# Shaping a nanobody against a YadA-like head domain protein

The target is a trimeric autotransporter adhesin YadA-like head domain-containing protein from Nostocales, possibly just one domain of it.

Target sequence: MIISDLSHLDILSEDDAILGSAGATVSTNATASGDYTQTKAVTKSFALPLGNNGSLAIGIGYAQASAVDSQDASAVTSVSGSANGDINFVIGKNYSTDNGPRARAGGVVLAVGIDIPG

Starting nanobody (VHH): QVQLQESGGGLVQAGGSLRLSCVASGRSISDDEMVWFRQAPGKERKFVAAIYEDNAKAAESVKGRFTISRDNAKNTVHLQMNSLKPEDTAVYYCHSDNLDTFSDYWGKGTQVTVSS

This is the structural model for those sequences.
Amino acid sequence: MIISDLSHLDILSEDDAILGSAGATVSTNATASGDYTQTKAVTKSFALPLGNNGSLAIGIGYAQASAVDSQDASAVTSVSGSANGDINFVIGKNYSTDNGPRARAGGVVLAVGIDIPG
Amino acid sequence: QVQLQESGGGLVQAGGSLRLSCVASGRSISDDEMVWFRQAPGKERKFVAAIYEDNAKAAESVKGRFTISRDNAKNTVHLQMNSLKPEDTAVYYCHSDNLDTFSDYWGKGTQVTVSS
Repeated sequence: MIISDLSHLDILSEDDAILGSAGATVSTNATASGDYTQTKAVTKSFALPLGNNGSLAIGIGYAQASAVDSQDASAVTSVSGSANGDINFVIGKNYSTDNGPRARAGGVVLAVGIDIPG
Repeated sequence: QVQLQESGGGLVQAGGSLRLSCVASGRSISDDEMVWFRQAPGKERKFVAAIYEDNAKAAESVKGRFTISRDNAKNTVHLQMNSLKPEDTAVYYCHSDNLDTFSDYWGKGTQVTVSS
């Protein structure tokens, strides 16, 4: 038996990492199940040199899931991040609501690593 | 305050057609997910059709007969119902949801009655 209607399950994942003297990693996942679904998962990372062997690494992630169903809809996101440098900052949040026929979730994550110049 | 107002319901013979409209006020629906549900007496609310951006879908029970569409300039969503059957008899509800703000609204419903 194979999943007979792929429109009832929607999965999207994104991972991104930047590696150097400072590093940042972010991951996003969005899963939705129901009669009508939407998912979005986006990650972006980059690094900037700061001179004198300093560096800045940044990772950003965004996930969104939405579902509508006659009975029970399901929507879940998860986000995570890590950073590696002299100074590290990671913040992520997930939000969700579910009222039977309508489910929705979202998540954002930011990871920042800094190697101090000098 | 966001309000949704359905119209276009009524009594129609089996095989006939109706076009429902749902006009929104208080917020633009251009970025919303728009859904039609229906509820027959004593039954749970059922999904009929949905549209988000350019992606439209109808429930299997009405596929090929019902088409959802959106007119952003008039802040309106429509449900074109063709080849109507007595089992399509229900109150039809318009539902909007903004996926960025997690705010949703329901209309008050419009009655559709299909006689045999």

The site lies mostly on the target's strands, which present Tyr36, Val68, a polar patch of Gln38, Gln64 and Ser66, and the positively charged Arg102 and Arg104. The nanobody meets it with its three binding loops, CDR1 to CDR3, and part of its framework. Numbering is sequential along each chain and follows no antibody scheme.

All structures and binding changes here are computed from modelled interfaces, and none is measured. Each variant carries substitutions in the binder and is compared with the reference, the best design up to that point.

## CDR2 and CDR3 around target Gln38 and Gln64

What happens when p.Ile51Lys and p.Tyr52Ile enter CDR2 together? Predicted affinity falls sharply. Binder Ile51 only grazes target Tyr36, but binder Tyr52 makes a backbone hydrogen bond with it and rests against both it and target Gln38. The variant has no reliable modelled placement, so its contacts are unknown. Losing the aromatic ring is a plausible cause, though the new lysine could also contribute.

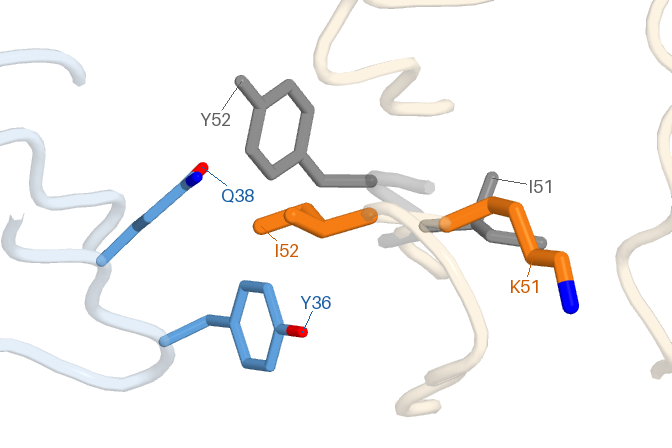
The substitutions p.Ile51Lys and p.Tyr52Ile, with old side chains in gray, new ones in orange, and target Tyr36 and Gln38 in blue. Dashes in these pictures mark polar contacts in a single prediction; the text follows the consensus of the predictions, so the two can differ.

How does p.Leu99Gln fare in CDR3? It ranks lower, and the starting design remains the reference. Binder Leu99 lies against target Gln38 and Ser66 and makes a backbone hydrogen bond with target Gln64. Glutamine keeps that bond and the Ser66 contact, but its packing shifts from Gln38 to Gln64. It may be paying to shed water without gaining a hydrogen bond in return.

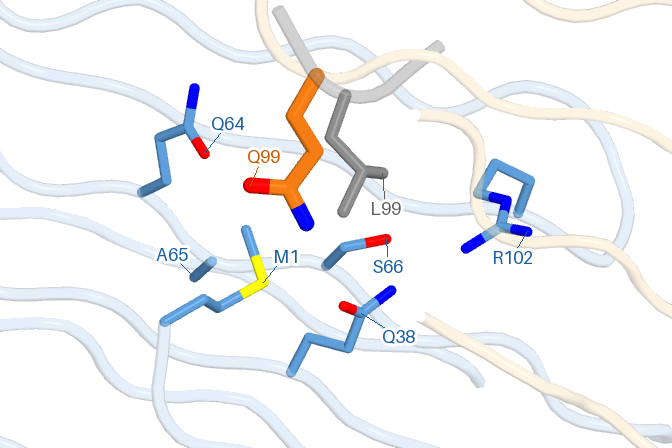
The substitution p.Leu99Gln beside target Gln38, Gln64 and Ser66.

What about p.Glu33Gln in CDR1 with p.Leu99Glu? The pair is predicted to be very damaging. Binder Glu33 leans on target Tyr36 and forms a salt bridge with target Arg102, which neutral glutamine cannot do. Meanwhile, glutamate brings a charge to where binder Leu99 meets uncharged side chains. Either could hurt, and no dependable complex emerges to tell them apart.

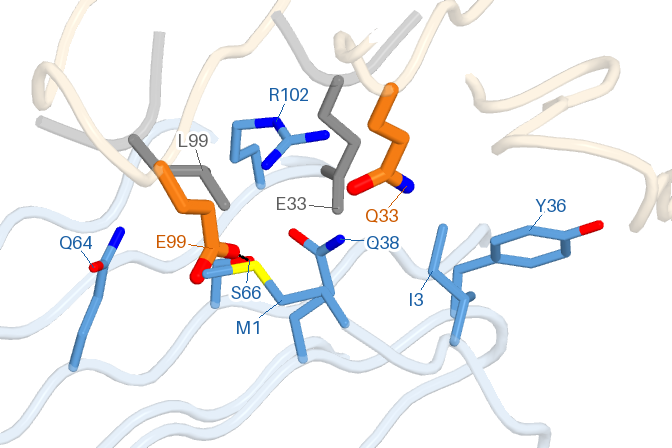
The substitutions p.Glu33Gln and p.Leu99Glu near target Tyr36, Gln38, Gln64, Ser66 and Arg102.

Does p.Asp100Ser in CDR3 make a difference? It is predicted to be advantageous and becomes the reference. Binder Asp100 only brushes target Tyr62 and Gln64, and serine has no lasting contact. Elsewhere, binder Glu33 gains a hydrogen bond to target Tyr36, and binder Glu44 touches and hydrogen bonds to target Ser70. Binder Tyr52 and Asn55 lose their backbone bonds with Tyr36, and Tyr52 no longer rests on it. The benefit seems indirect, perhaps from a shift in how the nanobody sits.

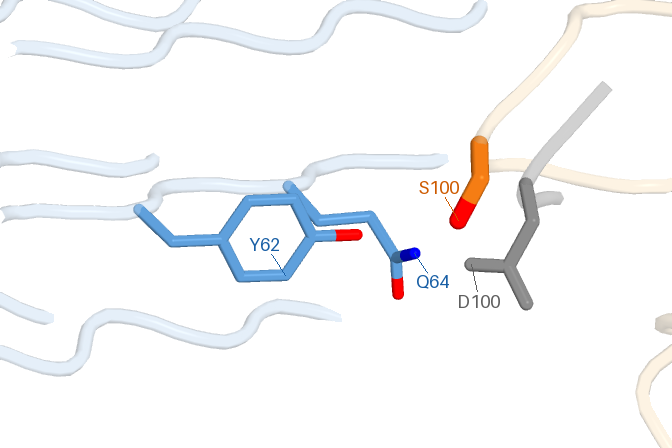
The substitution p.Asp100Ser near target Tyr62 and Gln64.

With Ser100 in place, what do p.Tyr52Leu and p.Leu99Val do? This variant is expected to be a much weaker binder. In the reference, binder Tyr52 sits against target Gln38 and Gln64 and hydrogen bonds to the latter, while binder Leu99 touches target Gln64 and Ser66. The new arrangement is uncertain, but leucine lacks tyrosine's ring and hydroxyl, and valine has less reach than leucine, so both may loosen the fit.

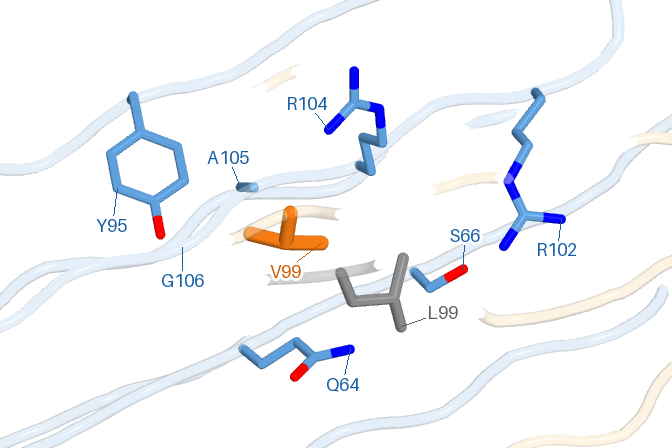
The substitution p.Leu99Val with target Gln64, Ser66, Arg102 and Arg104.

## Facing target Tyr36 and Arg102

How does the interface respond to p.Glu33Arg with p.Tyr52Asp? The variant ranks far lower. Binder Glu33 now hydrogen bonds to target Tyr36 and Ser66 as well as pairing with target Arg102, so arginine would put like charges together. Aspartate also removes the ring that binder Tyr52 lays against target Gln38 and Gln64. Both explanations are inferences, since the variant cannot be placed with confidence.

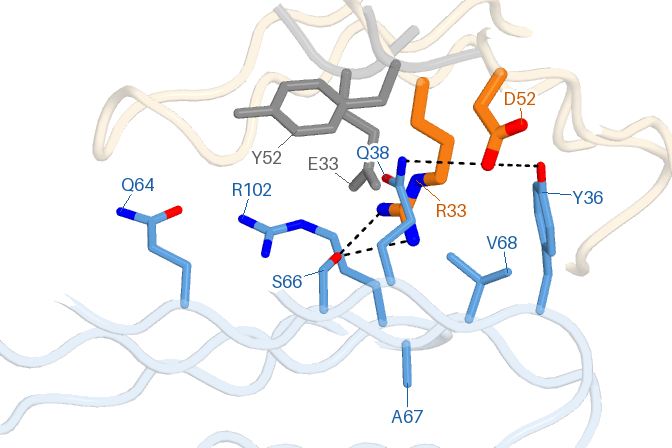
The substitutions p.Glu33Arg and p.Tyr52Asp among target Tyr36, Gln38, Gln64, Ser66 and Arg102.

What does p.Asp97Phe do in CDR3? Predicted affinity drops steeply. Binder Asp97 forms salt bridges with target Arg102 and Arg104. Phenylalanine cannot pair with those charges, and in this background no convincing alternative fit appears.

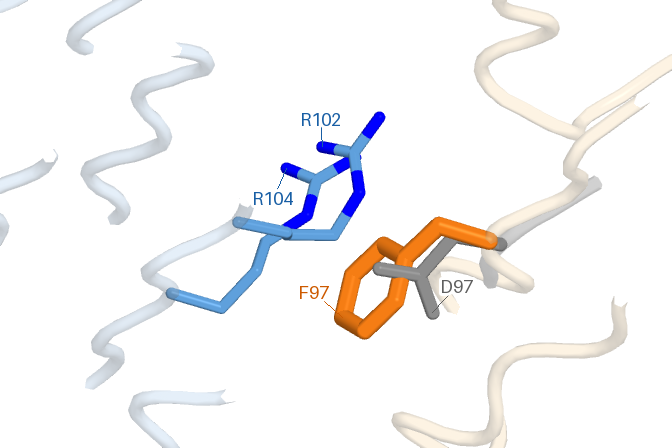
The substitution p.Asp97Phe beside target Arg102 and Arg104.

And p.Ala50Gly with p.Tyr52His, back in CDR2? The combination is predicted to be highly damaging. Glycine deletes the methyl group that binder Ala50 sets against target Tyr36, and histidine offers target Gln38 and Gln64 a smaller, more polar ring than tyrosine. The modelled complex is too uncertain to read, but lost packing at either position could be responsible.

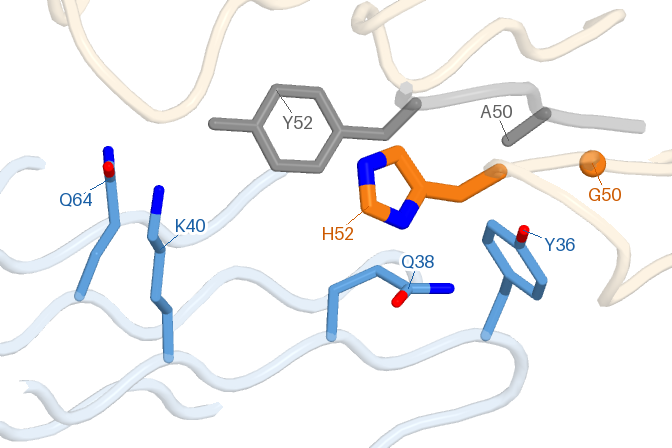
The substitutions p.Ala50Gly and p.Tyr52His near target Tyr36, Gln38, Lys40 and Gln64.

Where do p.Glu33Thr and p.Asp97Ile leave the design? It ranks far below the reference. Binder Glu33 and Asp97 both pair with target Arg102, and Asp97 also with target Arg104. Their replacements are neutral and branched, and yield no trustworthy placement. Withdrawing this much negative charge from the arginines is a likely cause.

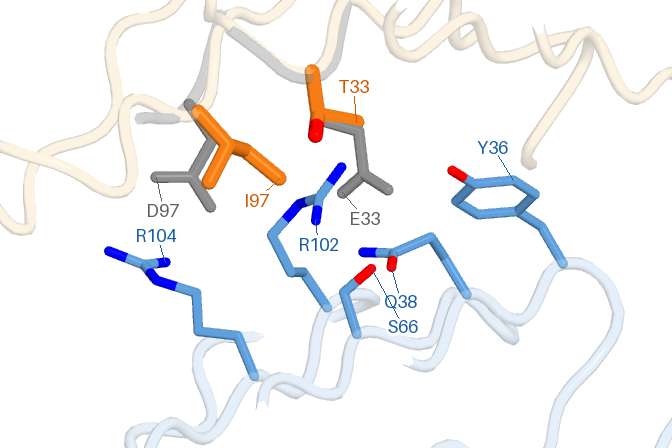
The substitutions p.Glu33Thr and p.Asp97Ile, laid onto the earlier design's pose, with target Tyr36, Arg102 and Arg104.

What if p.Asp97Phe comes with p.Asn55Asp? Predicted affinity rises, and both substitutions join the reference. Binder Phe97 trades the salt bridges for packing against target Ser66, Arg102 and Arg104, a reasonable exchange because aromatic rings interact well with arginine. Binder Asp55 makes a backbone hydrogen bond with target Tyr36, where Asn55 has no persistent contact.

Binder Tyr52 also recovers its backbone bond and packing with target Tyr36, and binder Phe47 its backbone bond with target Ser70. Hydrogen bonds from binder Glu33 to target Tyr36 and Ser66, and from binder Glu44 to Ser70, disappear. Since p.Asp97Phe alone ranks far lower in the same background, Asp55 makes the difference, perhaps by favoring a seating that accommodates the ring. Asp55 alone is untested.

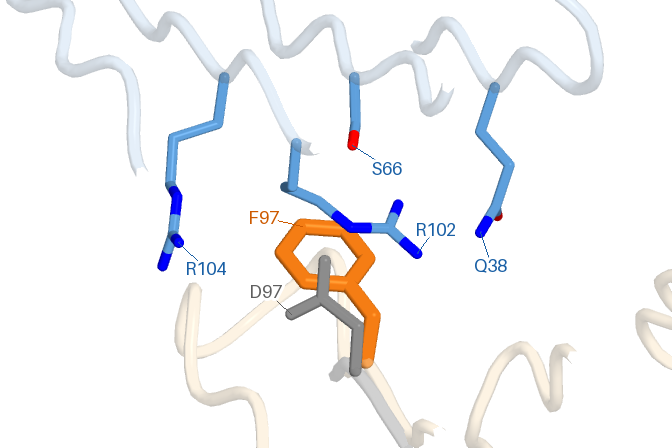
The substitution p.Asp97Phe, with the old binder laid onto the new pose, beside target Gln38, Ser66, Arg102 and Arg104.

## CDR1 and CDR3 at the target's arginine pair

How do p.Ser100Tyr and p.Asp104Leu affect this reference? The result is expected to be a far weaker binder. Binder Ser100 just skims target Gln64, whereas binder Asp104 forms a salt bridge with target Arg104. Leucine cannot keep that bridge, and tyrosine adds bulk to the loop. With no credible structure for the variant, the blame cannot be divided.

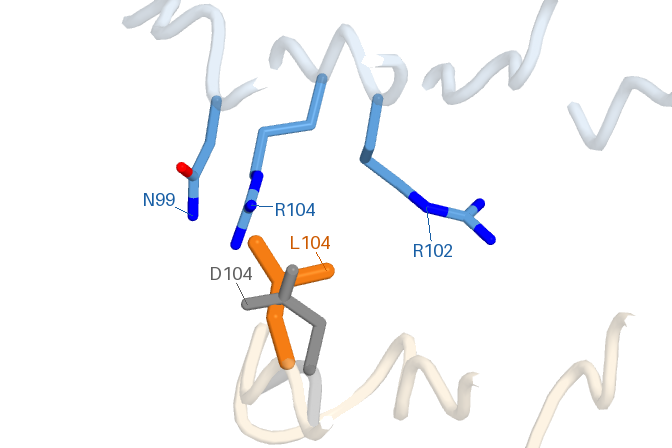
The substitution p.Asp104Leu, laid onto the earlier design's pose, near target Asn99, Arg102 and Arg104.

What comes of p.Glu33Phe with p.Val35Glu in CDR1? Together they are predicted to be severely damaging. Binder Glu33 still touches target Tyr36 and pairs with target Arg102, which binder Val35 scarcely reaches. The variant finds no clear placement, suggesting that a glutamate at position 35 cannot stand in for the one at 33, or that the new ring does not fit.

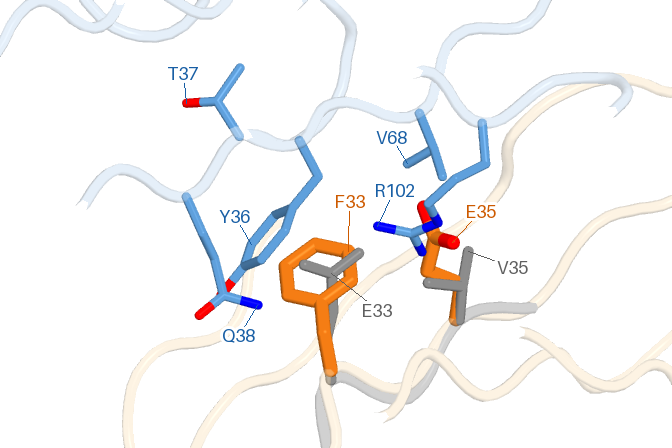
The substitutions p.Glu33Phe and p.Val35Glu, laid onto the earlier design's pose, with target Tyr36, Val68 and Arg102.

What is the effect of p.Asp104Thr alone? Predicted affinity falls a long way. Threonine is small and polar, but cannot replace the salt bridge from binder Asp104 to target Arg104, and the bound arrangement becomes uncertain. This isolated change suggests that the charge itself matters.

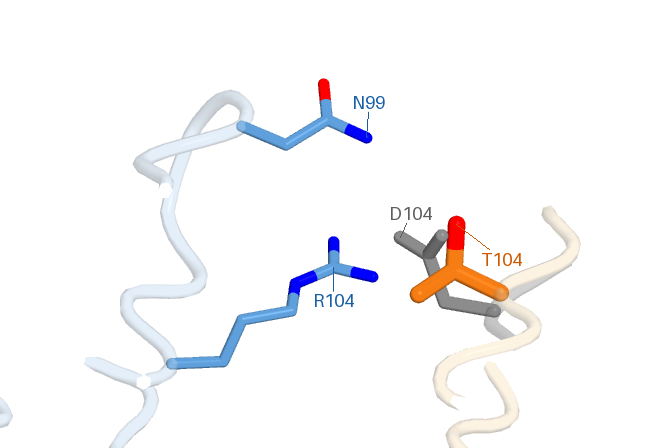
The substitution p.Asp104Thr, laid onto the earlier design's pose, beside target Asn99 and Arg104.

How about p.Leu99His with p.Asp104Gln? This variant ranks much lower. Binder His99 keeps leucine's contact with target Gln38 and backbone bond with target Gln64, and adds a hydrogen bond to Gln64. Binder Gln104, however, loses the salt bridge and only grazes target Asn99, Arg102 and Arg104, while binder Phe102 loses its backbone bond with Arg104. Given the threonine result, position 104 is the likelier culprit, although histidine is not tested alone.

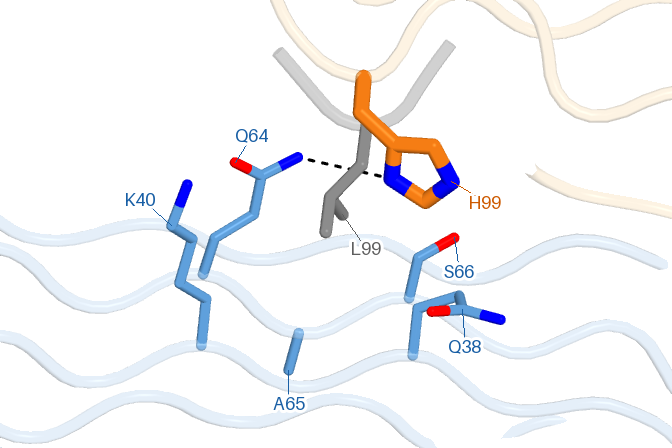
The substitution p.Leu99His among target Gln38, Lys40, Gln64 and Ser66.

## Across the strands, from target Tyr36 to Ser66

What does p.Tyr52Phe change? It is predicted to be strongly damaging. Binder Tyr52 rests on target Tyr36 and Gln38 and has a backbone hydrogen bond with Tyr36. Phenylalanine could in principle do all of this, yet the variant has no reliable fit. The hydroxyl appears important for a reason these contacts do not explain.

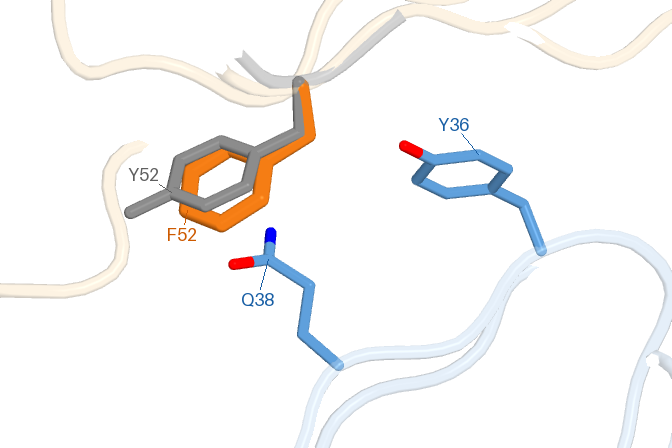
The substitution p.Tyr52Phe, laid onto the earlier design's pose, beside target Tyr36 and Gln38.

What happens when p.Ser28Thr in CDR1 accompanies p.Leu99Gln? The variant is expected to be a stronger binder and becomes the reference. Binder position 28 has no sustained target contact before or after. Binder Gln99 keeps leucine's packing with target Gln38 and backbone bond with target Gln64, and adds hydrogen bonds to target Gln64 and Ser66. In the starting background, where it ranks lower, glutamine lacks those extra bonds. Its amide may now pay off because it finds partners, though a contribution from Thr28 cannot be excluded.

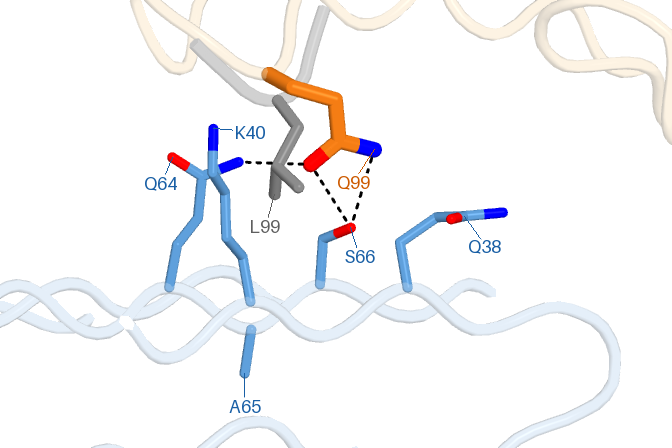
The substitution p.Leu99Gln with target Gln38, Lys40, Gln64 and Ser66.

How does p.Phe97Lys fare? Predicted affinity falls heavily, so phenylalanine stays. Binder Phe97 lies against target Ser66, Arg102 and Arg104. Lysine removes the ring and would bring a positive charge close to the arginines, which may explain why no well-defined complex emerges.

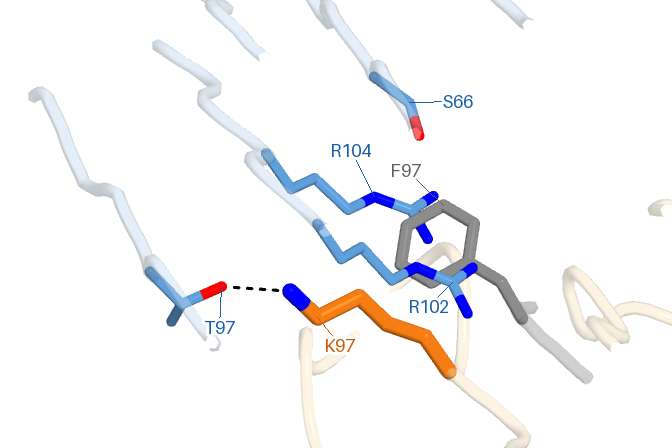
The substitution p.Phe97Lys near target Ser66, Arg102 and Arg104.

## The whole interface

The best design carries p.Ser28Thr, p.Asn55Asp, p.Asp97Phe, p.Leu99Gln and p.Asp100Ser. It ranks far higher than the start, and its interface is predicted with moderate confidence.

Final sequence: QVQLQESGGGLVQAGGSLRLSCVASGRTISDDEMVWFRQAPGKERKFVAAIYEDDAKAAESVKGRFTISRDNAKNTVHLQMNSLKPEDTAVYYCHSFNQSTFSDYWGKGTQVTVSS

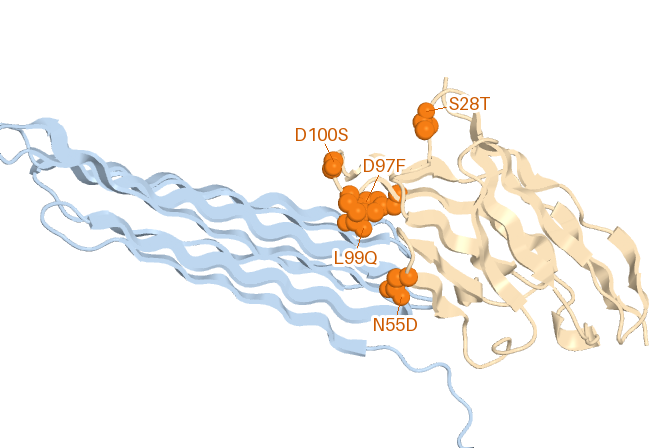
The final complex, with the target in pale blue, the binder in pale orange, and side chains that differ from the start as orange spheres.

The predictions favor a binder that meets the target's arginines with both acids and aromatic rings. Binder Glu33 pairs with target Arg102 and binder Asp104 with target Arg104. Every variant replacing either ranks far lower, though only Asp104 is changed alone. Binder His95 hydrogen bonds to Arg102, and binder Phe102 lies across Arg104 and target Tyr95. Phenylalanine at binder position 97 is favored when Asp55 accompanies it.

At target Tyr36 and Gln38, the preference is for tyrosine at binder position 52, with Ala50, Asp55 and Lys57 also meeting Tyr36. Target Gln64 and Ser66 appear to suit a glutamine at binder position 99, provided it can hydrogen bond to them. Serine is favored over aspartate at binder position 100. Framework Phe37 and Phe47 cover target Val68, but no variant tests them.

The predictions argue against neutralizing binder Glu33 or Asp104, placing positive charge beside the target's arginines, or replacing binder Tyr52, even with phenylalanine. They also caution against judging a substitution in only one setting, since p.Asp97Phe and p.Leu99Gln each rank lower alone and both belong to the best design.